Engineer: How does a nanobody grip a site where a little exposed hydrophobic surface lies among amides and charges of both signs? The target is the Enterococcaceae UPF0310 protein CBF30_03365.

Target sequence: MNATRYWIGVASYDHVSTGVKQQFCQVCHGKSTPLNRMNTGDWLIYYSPKYHFKDSEPYQHFTALGQILDAAAYQVEMAPHFLPFRRDVRYRKNITPLALSFVQQHPLWSEYQSRLRFGHFEIPHELFALIGKELTKYK

Starting nanobody: QVQLQESGGGLVQPGGSLRLSCAASGTISIENFAGWYRQAPGKERELVASIFKDDDTEYAESVEGRFTISRDNVKNTLYLQMNSLKPEDTAMYYCRDFGTNSWGQGTQVTVSS

This is the structural model for those sequences.
């Protein structure tokens, strides 16, 4: 029996929105290894540094919350030379994006801030619960 | 060997109804996670409806209230009841088993006056 793990992934909000509508996640420029590290039933929170990929202005919100489905990673063709891997996710409905500044007030976050540049990383349950509660408080 | 087979498509007038079936065979079991997708000419394939292991369901906004996904685990069959059909529902409809990432061959639905 595997203990549930909790993850943050990083992508612009427009990319996150597509994945939410199509029930998938894609991280780290489409690599398979980060997806394979997540177990069925693990939770994923998305952080979006920008609203659109090409924006010059920051957005810096947590934008999605979902659970990894019991399915293996699979490859898709998005462009002739871009064949990213995806994994199926059941996303929570009716979330409200949460500003990074709210989470930065919590002492535990200081250990994880720099990891946002890696694009996908594990977090402790306490951070997951903090962020997840705020994402879903206005359901 | 085809392990997912859609049926029930056809030509129907606007406002009509169709019921699609997706029979699973071999090692595929639809009791976990499954869904219906559709693809209209010149458009990307889109998720229309999904059903989860706990029998909870989700729908694309464009079909919510009109389509109902269901399954019969004894018959190993996934269904899509489509009511109040509109011309924009015209597409090839595919079932997918998420666990194996298996797709059926599709069944055509055409809504035309």

Analyst: It has to cover the nonpolar surface while giving nearby polar groups partners to replace water. All structures here are computed, so every binding outcome is a prediction, not a measurement. Numbering is sequential along each chain, with no antibody scheme.

Initially, binder F33 in CDR1, F52 in CDR2 and F98 in CDR3 gather around target L69. Binder D54 and D56 form salt bridges with target R90, and binder R96 pairs with target D88. Framework L47 and CDR2 S50 hydrogen-bond to target Q22 and Q23, respectively.

Engineer: Is the variant with F33R and F52L predicted to be a stronger binder than the starting design?

Analyst: No, it is predicted to be far weaker. Binder F33 lies against target L69 and D70, and F52 against target Q23, L69 and R90. The variant has no reliable placement. Losing aromatic cover over the leucine is a plausible cause, but the mutations cannot be judged separately.

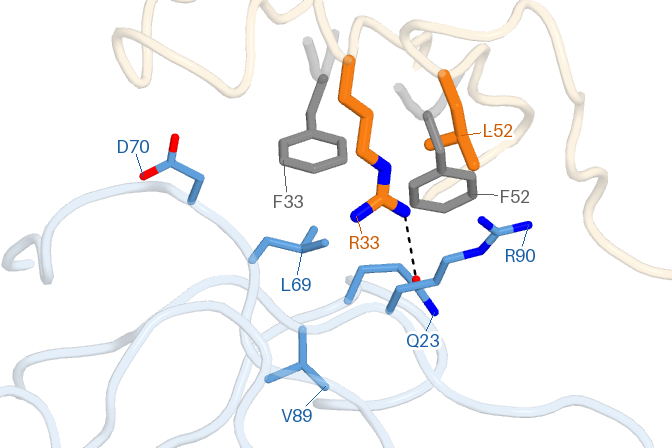
F33R and F52L near target Q23, L69, D70 and R90, with old side chains gray, new ones orange and target residues blue. The close-ups each come from a single predicted structure, whose polar contacts are dashed; only those that persist from model to model count as bonds in the text.

Engineer: Would the predictions prefer E58D with G99R for engaging the target?

Analyst: Yes, modelled binding improves, and this becomes the parent sequence. In CDR2, E58 rests against target K93, whereas the shorter D58 forms a salt bridge with target R90. In CDR3, G99 only grazes the target, but R99 pairs with the charge of target D70 and hydrogen-bonds to its backbone. Either pairing could help. Framework contacts also change: binder Y37 replaces L47 at target Q22, and binder E44 reaches target T18.

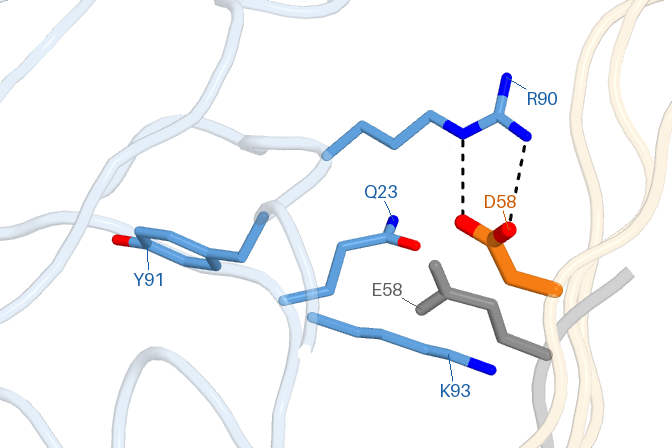
E58D with target Q23, R90, Y91 and K93.

Engineer: Can you tell me whether D56K improves the predicted affinity?

Analyst: No, predicted affinity drops sharply. D56 in CDR2 has a salt bridge to target R90, and with lysine there, no dependable complex emerges. Reversing the charge probably turns attraction into repulsion.

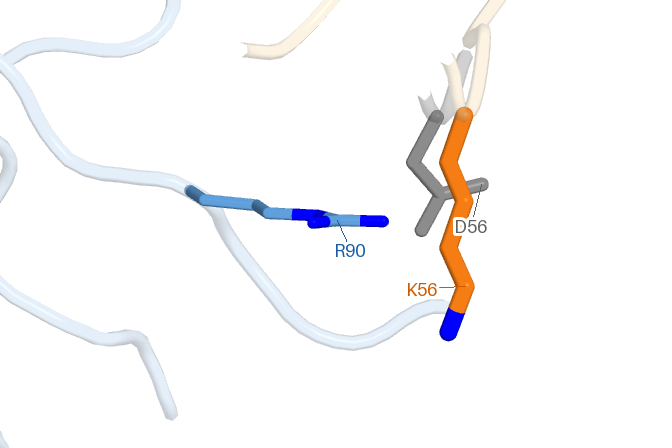
D56K beside target R90.

Engineer: Is the variant with F52N and F98V expected to bind less well than the parent sequence?

Analyst: Yes, far less well in the predictions. In the parent, F52 leans on target L69 and R90, and F98 on target Q23. The smaller replacements may leave that surface poorly covered, but the variant's position is too uncertain to show their contacts.

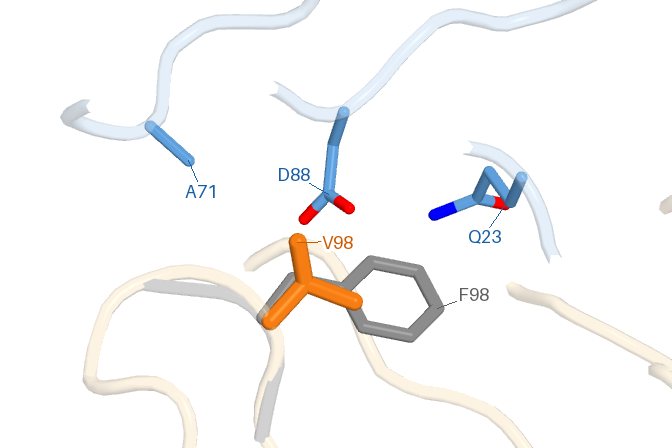
F98V laid onto the parent's pose, near target Q23, A71 and D88.

Engineer: Do F33L and S50K make a stronger binder in the models?

Analyst: No, the modelled binder is much weaker. L33 touches target L69 where F33 touched D70. K50 retains serine's hydrogen bond to target Q23 and also presses against it. The nanobody shifts, losing the framework contacts of Y37 and E44. A long lysine may be hard to accommodate here, though the leucine could also contribute.

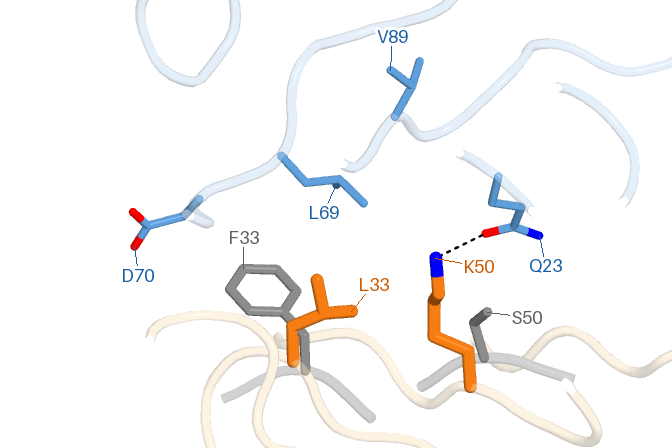
S50K and F33L among target Q23, L69, D70 and V89.

Engineer: Would Y59P with N101D be favored over the parent sequence?

Analyst: No, the parent is predicted to bind far better. Y59 in CDR2 makes a backbone hydrogen bond to target K93, and N101 in CDR3 sits against target Y74. The variant cannot be placed with confidence. Proline restricts the backbone and lacks an amide hydrogen, while aspartate brings a charge beside an aromatic ring, so either might be costly.

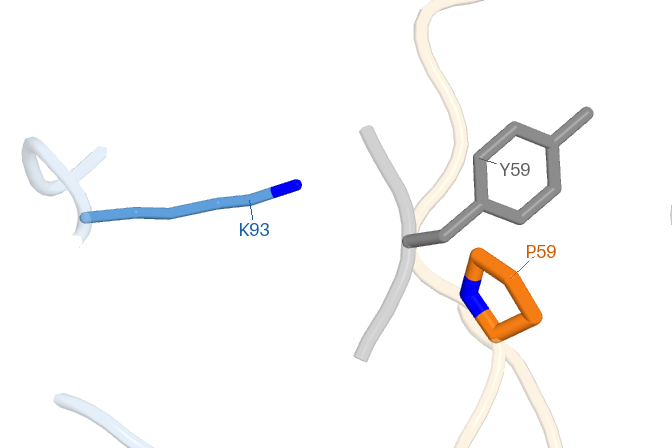
Y59P beside target K93.

Engineer: Does combining F33N with R99S improve the computed affinity?

Analyst: Yes, computed affinity improves, and both mutations join the parent sequence. F33 gives up close contact with target D70, leaving N33 just brushing L69 and D70. S99 loses arginine's salt bridge and hydrogen bond to target D70. Those losses don't explain a gain. Elsewhere, binder L47 regains target Q22 and F52 regains target Q23, as binder Y37 and E44 let go, so the nanobody may sit more comfortably.

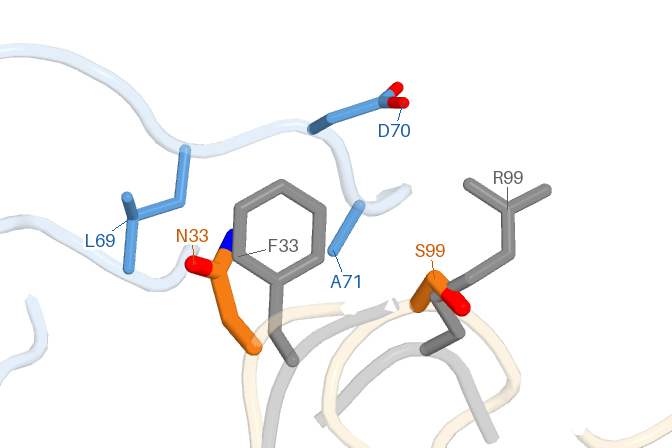
R99S and F33N near target L69, D70 and A71.

Engineer: Is the variant with D55G and S99A predicted to bind less well?

Analyst: No, it is predicted to bind about as well, and the parent sequence stays. Position 55 in CDR2 has no consistent target contact with either residue. Alanine at 99, like serine, only skims the target loop around D70 and A71, so there seems little to lose or gain.

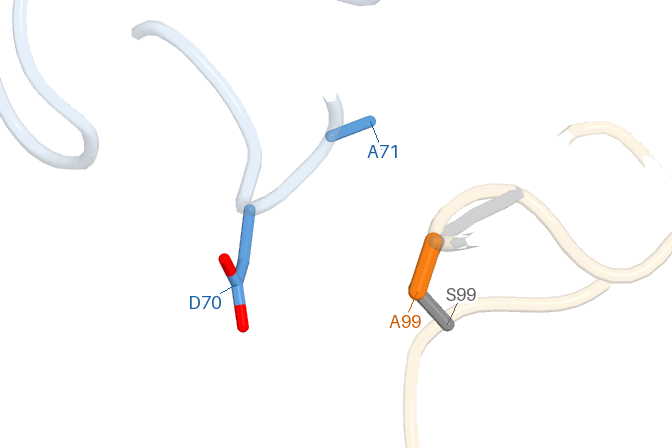
S99A beside target D70 and A71.

Engineer: Is a stronger binder expected from N33Y with S99D?

Analyst: No, a much weaker one is expected. Y33 settles against target L69, which N33 only brushed, while D99 remains at the edge of target D70. Binder L47 loses target Q22 and F52 loses target Q23, as the Y37 and E44 contacts return. Repulsion between the aspartates or the bulk of tyrosine could be responsible.

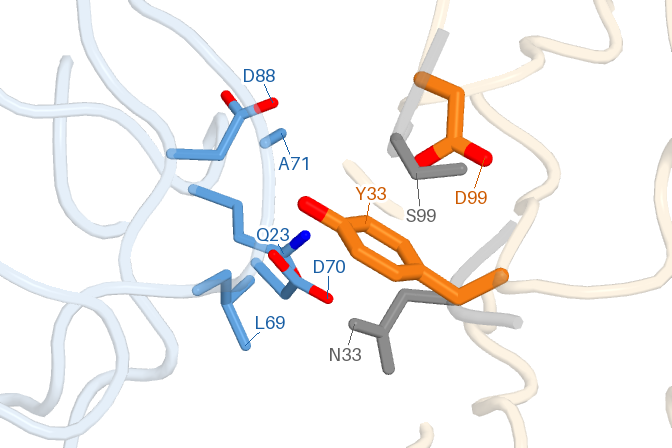
N33Y and S99D with target Q23, L69, D70, A71 and D88.

Engineer: Would F98T be preferred for engaging the target?

Analyst: No, neither it nor the parent sequence is predicted to bind better, so F98 stays. The ring touches target L69 and D88, while threonine keeps only D88. Binder N33 closes onto target L69, perhaps compensating, and binder K53 loses a salt bridge to target D70. An aromatic ring at 98 appears dispensable.

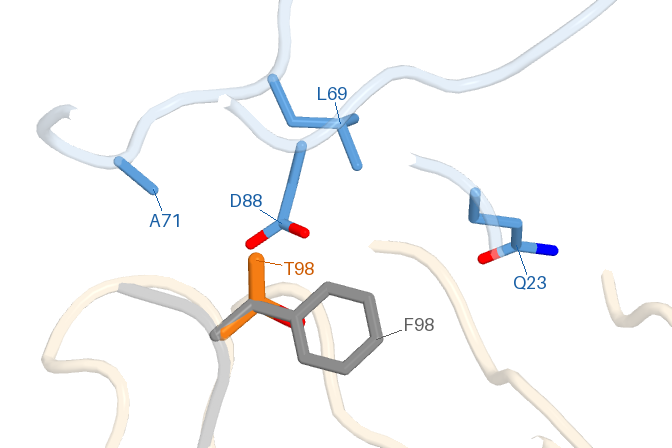
F98T near target Q23, L69, A71 and D88.

Engineer: Could you say whether S50Y with N101R raises the predicted affinity?

Analyst: No, predicted affinity falls steeply. S50 hydrogen-bonds to target Q23, and N101 rests on target Y74. Both replacements are much larger and may crowd the interface, but without a trustworthy pose for the variant, that remains an inference.

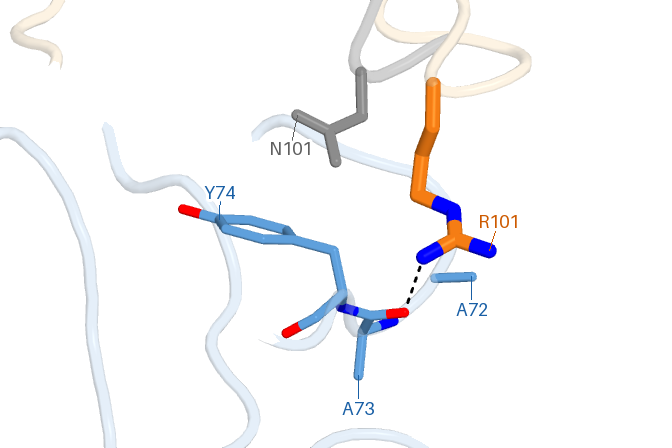
N101R beside target A72, A73 and Y74.

Engineer: Does the R96D variant bind less well in the models?

Analyst: Yes, modelled binding is far poorer. R96 in CDR3 forms a salt bridge with target D88, and the aspartate variant finds no convincing position. It probably both loses that attraction and sets two negative charges against each other.

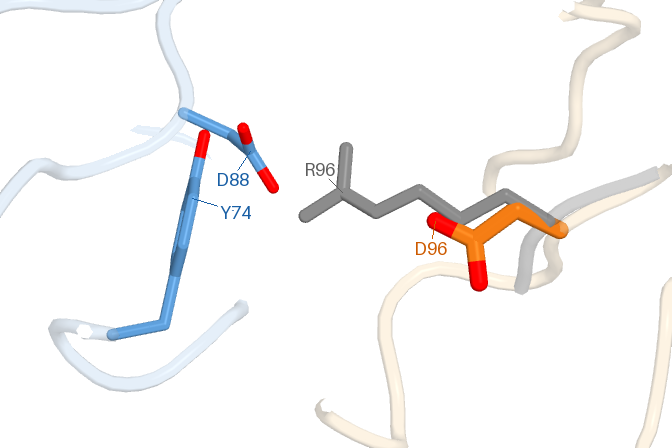
R96D laid onto the parent's pose, with target Y74 and D88.

Engineer: Is the variant with R96Y and S99T computed to be stronger than the parent sequence?

Analyst: No, it is computed to be far weaker, and its contacts are uncertain. Tyrosine cannot reproduce the salt bridge from R96 to target D88, whereas S99 only grazes target D70 and A71. Given R96D, the missing positive charge is the likelier cause, although S99T is not tested alone.

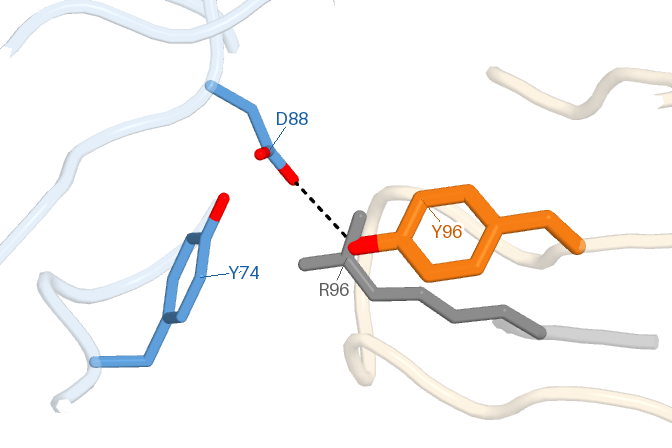
R96Y near target Y74 and D88.

Engineer: Would the predictions favor S50K with F52H?

Analyst: No, the parent sequence is predicted to bind much better. K50 again keeps the hydrogen bond to target Q23 and lies against it. H52 touches only target R90, whereas F52 also covers target Q23 and L69. Binder K53 and F98 lose target D70 and L69, respectively. Uncovering the leucine may matter, but S50K also features in an earlier losing pair.

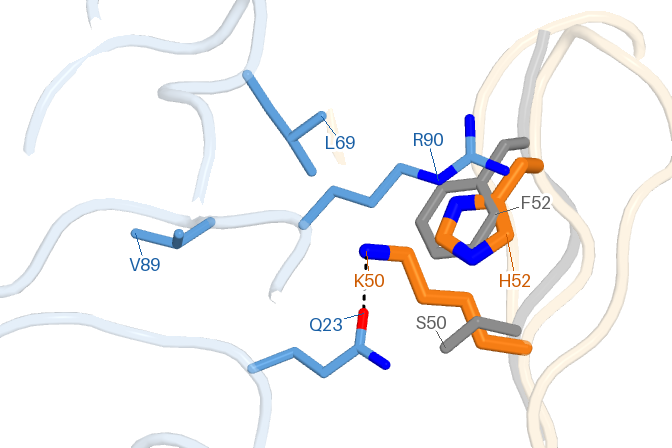
F52H and S50K among target Q23, L69, V89 and R90.

Engineer: Does F52M with D54H improve the expected affinity?

Analyst: No, expected affinity drops a long way, with no reliable bound arrangement. Flexible methionine replaces the ring spanning target Q23, L69 and R90, and mostly neutral histidine replaces an aspartate paired with R90. Either could loosen CDR2's hold on that arginine.

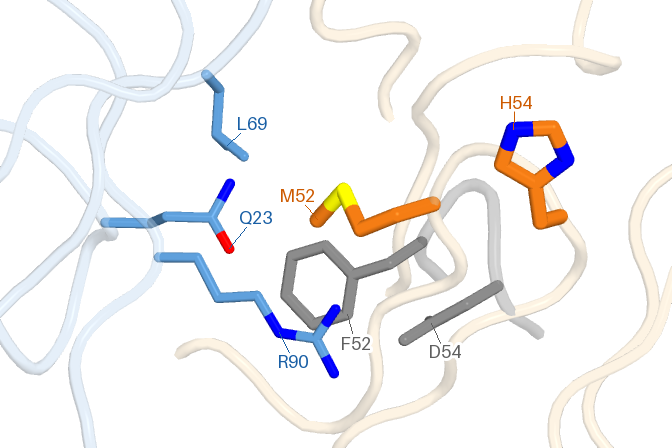
F52M and D54H with target Q23, L69 and R90.

Engineer: Is the F98R variant predicted to bind less well than the parent sequence?

Analyst: No, it is predicted to bind better, and F98R is carried forward. Arginine preserves phenylalanine's contacts with target L69 and D88, adds a salt bridge to D88, and both touches and hydrogen-bonds to target Q23. Its hydrocarbon stem apparently stands in for the ring while its charged tip satisfies the polar neighbors.

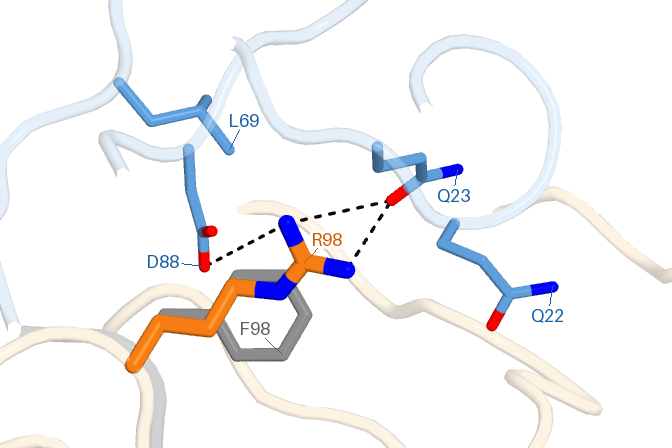
F98R among target Q22, Q23, L69 and D88.

Engineer: Does N33M give a stronger binder in the predictions?

Analyst: No, predicted binding is about equivalent, so N33 remains. Asparagine already meets target L69 in this parent, and methionine extends to target D70. Binder R98 gains a hydrogen bond to the backbone of target Q23 but leaves L69, and binder K53 loses its salt bridge to target D70. These changes may cancel out.

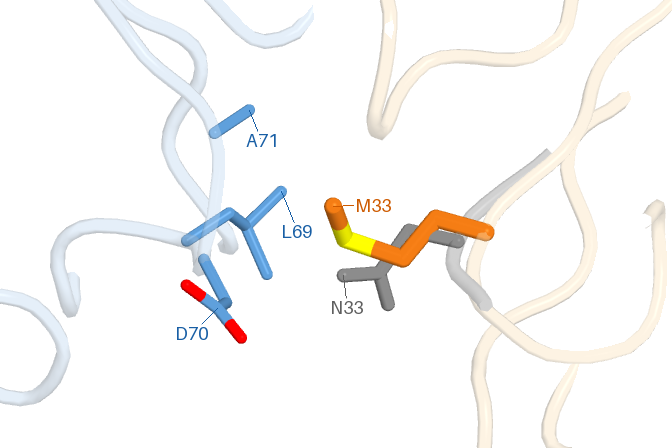
N33M beside target L69, D70 and A71.

Engineer: Would F52E be preferred over the parent sequence?

Analyst: No, the parent's computed binding is far better. Glutamate stays against target R90 and adds a salt bridge to it, but abandons the ring's contacts with target Q23 and L69. Binder R98 also leaves L69, while gaining a hydrogen bond to the backbone of target Q23. The new charge pair apparently cannot repay the lost nonpolar cover, and it adds an acid to an already acidic loop.

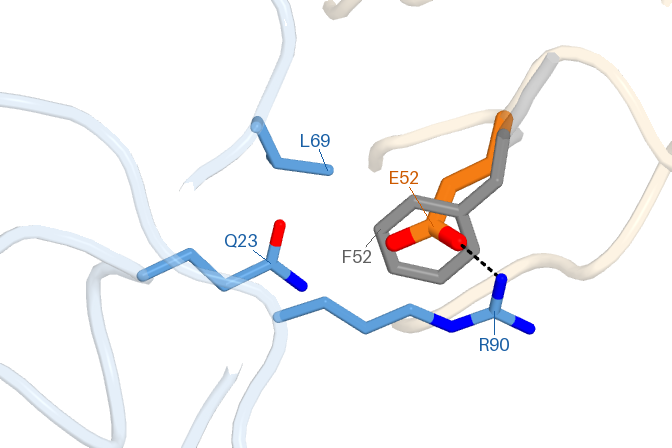
F52E with target Q23, L69 and R90.

Engineer: Which design comes out best overall?

Analyst: The one carrying F33N, E58D, F98R and G99S relative to the start. It is predicted to bind far better than the starting nanobody, with a confidently modelled interface.

Final sequence: QVQLQESGGGLVQPGGSLRLSCAASGTISIENNAGWYRQAPGKERELVASIFKDDDTDYAESVEGRFTISRDNVKNTLYLQMNSLKPEDTAMYYCRDRSTNSWGQGTQVTVSS

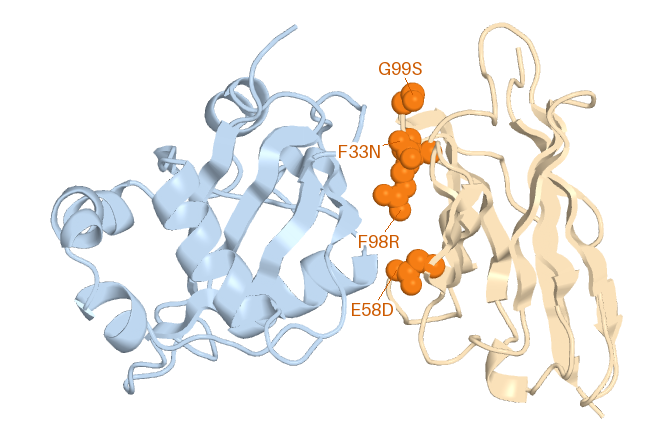
The whole final complex, with the target pale blue, the binder pale orange and side chains that differ from the start as orange spheres.

Engineer: What does this target want from a binder?

Analyst: The predictions favor nonpolar cover over target L69, flanked by matching charges. Phenylalanine at binder position 52 spans target Q23, L69 and R90. Every variant replacing it fares far worse, although only F52E isolates the position. Binder aspartates at 54 and 56 suit target R90, and arginines at 96 and 98 suit target D88, with single mutations supporting 56, 96 and 98.

Around that core in the final model, binder K53 pairs with target D70, and binder D58 now engages target K93 and Q23. Binder L47 and the small S50 hold the target's Q22 and Q23 region, S99 hydrogen-bonds to the backbone of target D70, and N101 lies against target Y74. There is some latitude at binder position 33, which accepts asparagine or methionine, and at 99, where serine or alanine serves.

The predictions argue against reversing the charge at binder position 56 or 96, or trading the ring at 52 for a salt bridge. Bulky residues at 50, proline at 59, an acid at 99 and charges at 101 also look unfavorable, though that evidence comes only from paired mutations.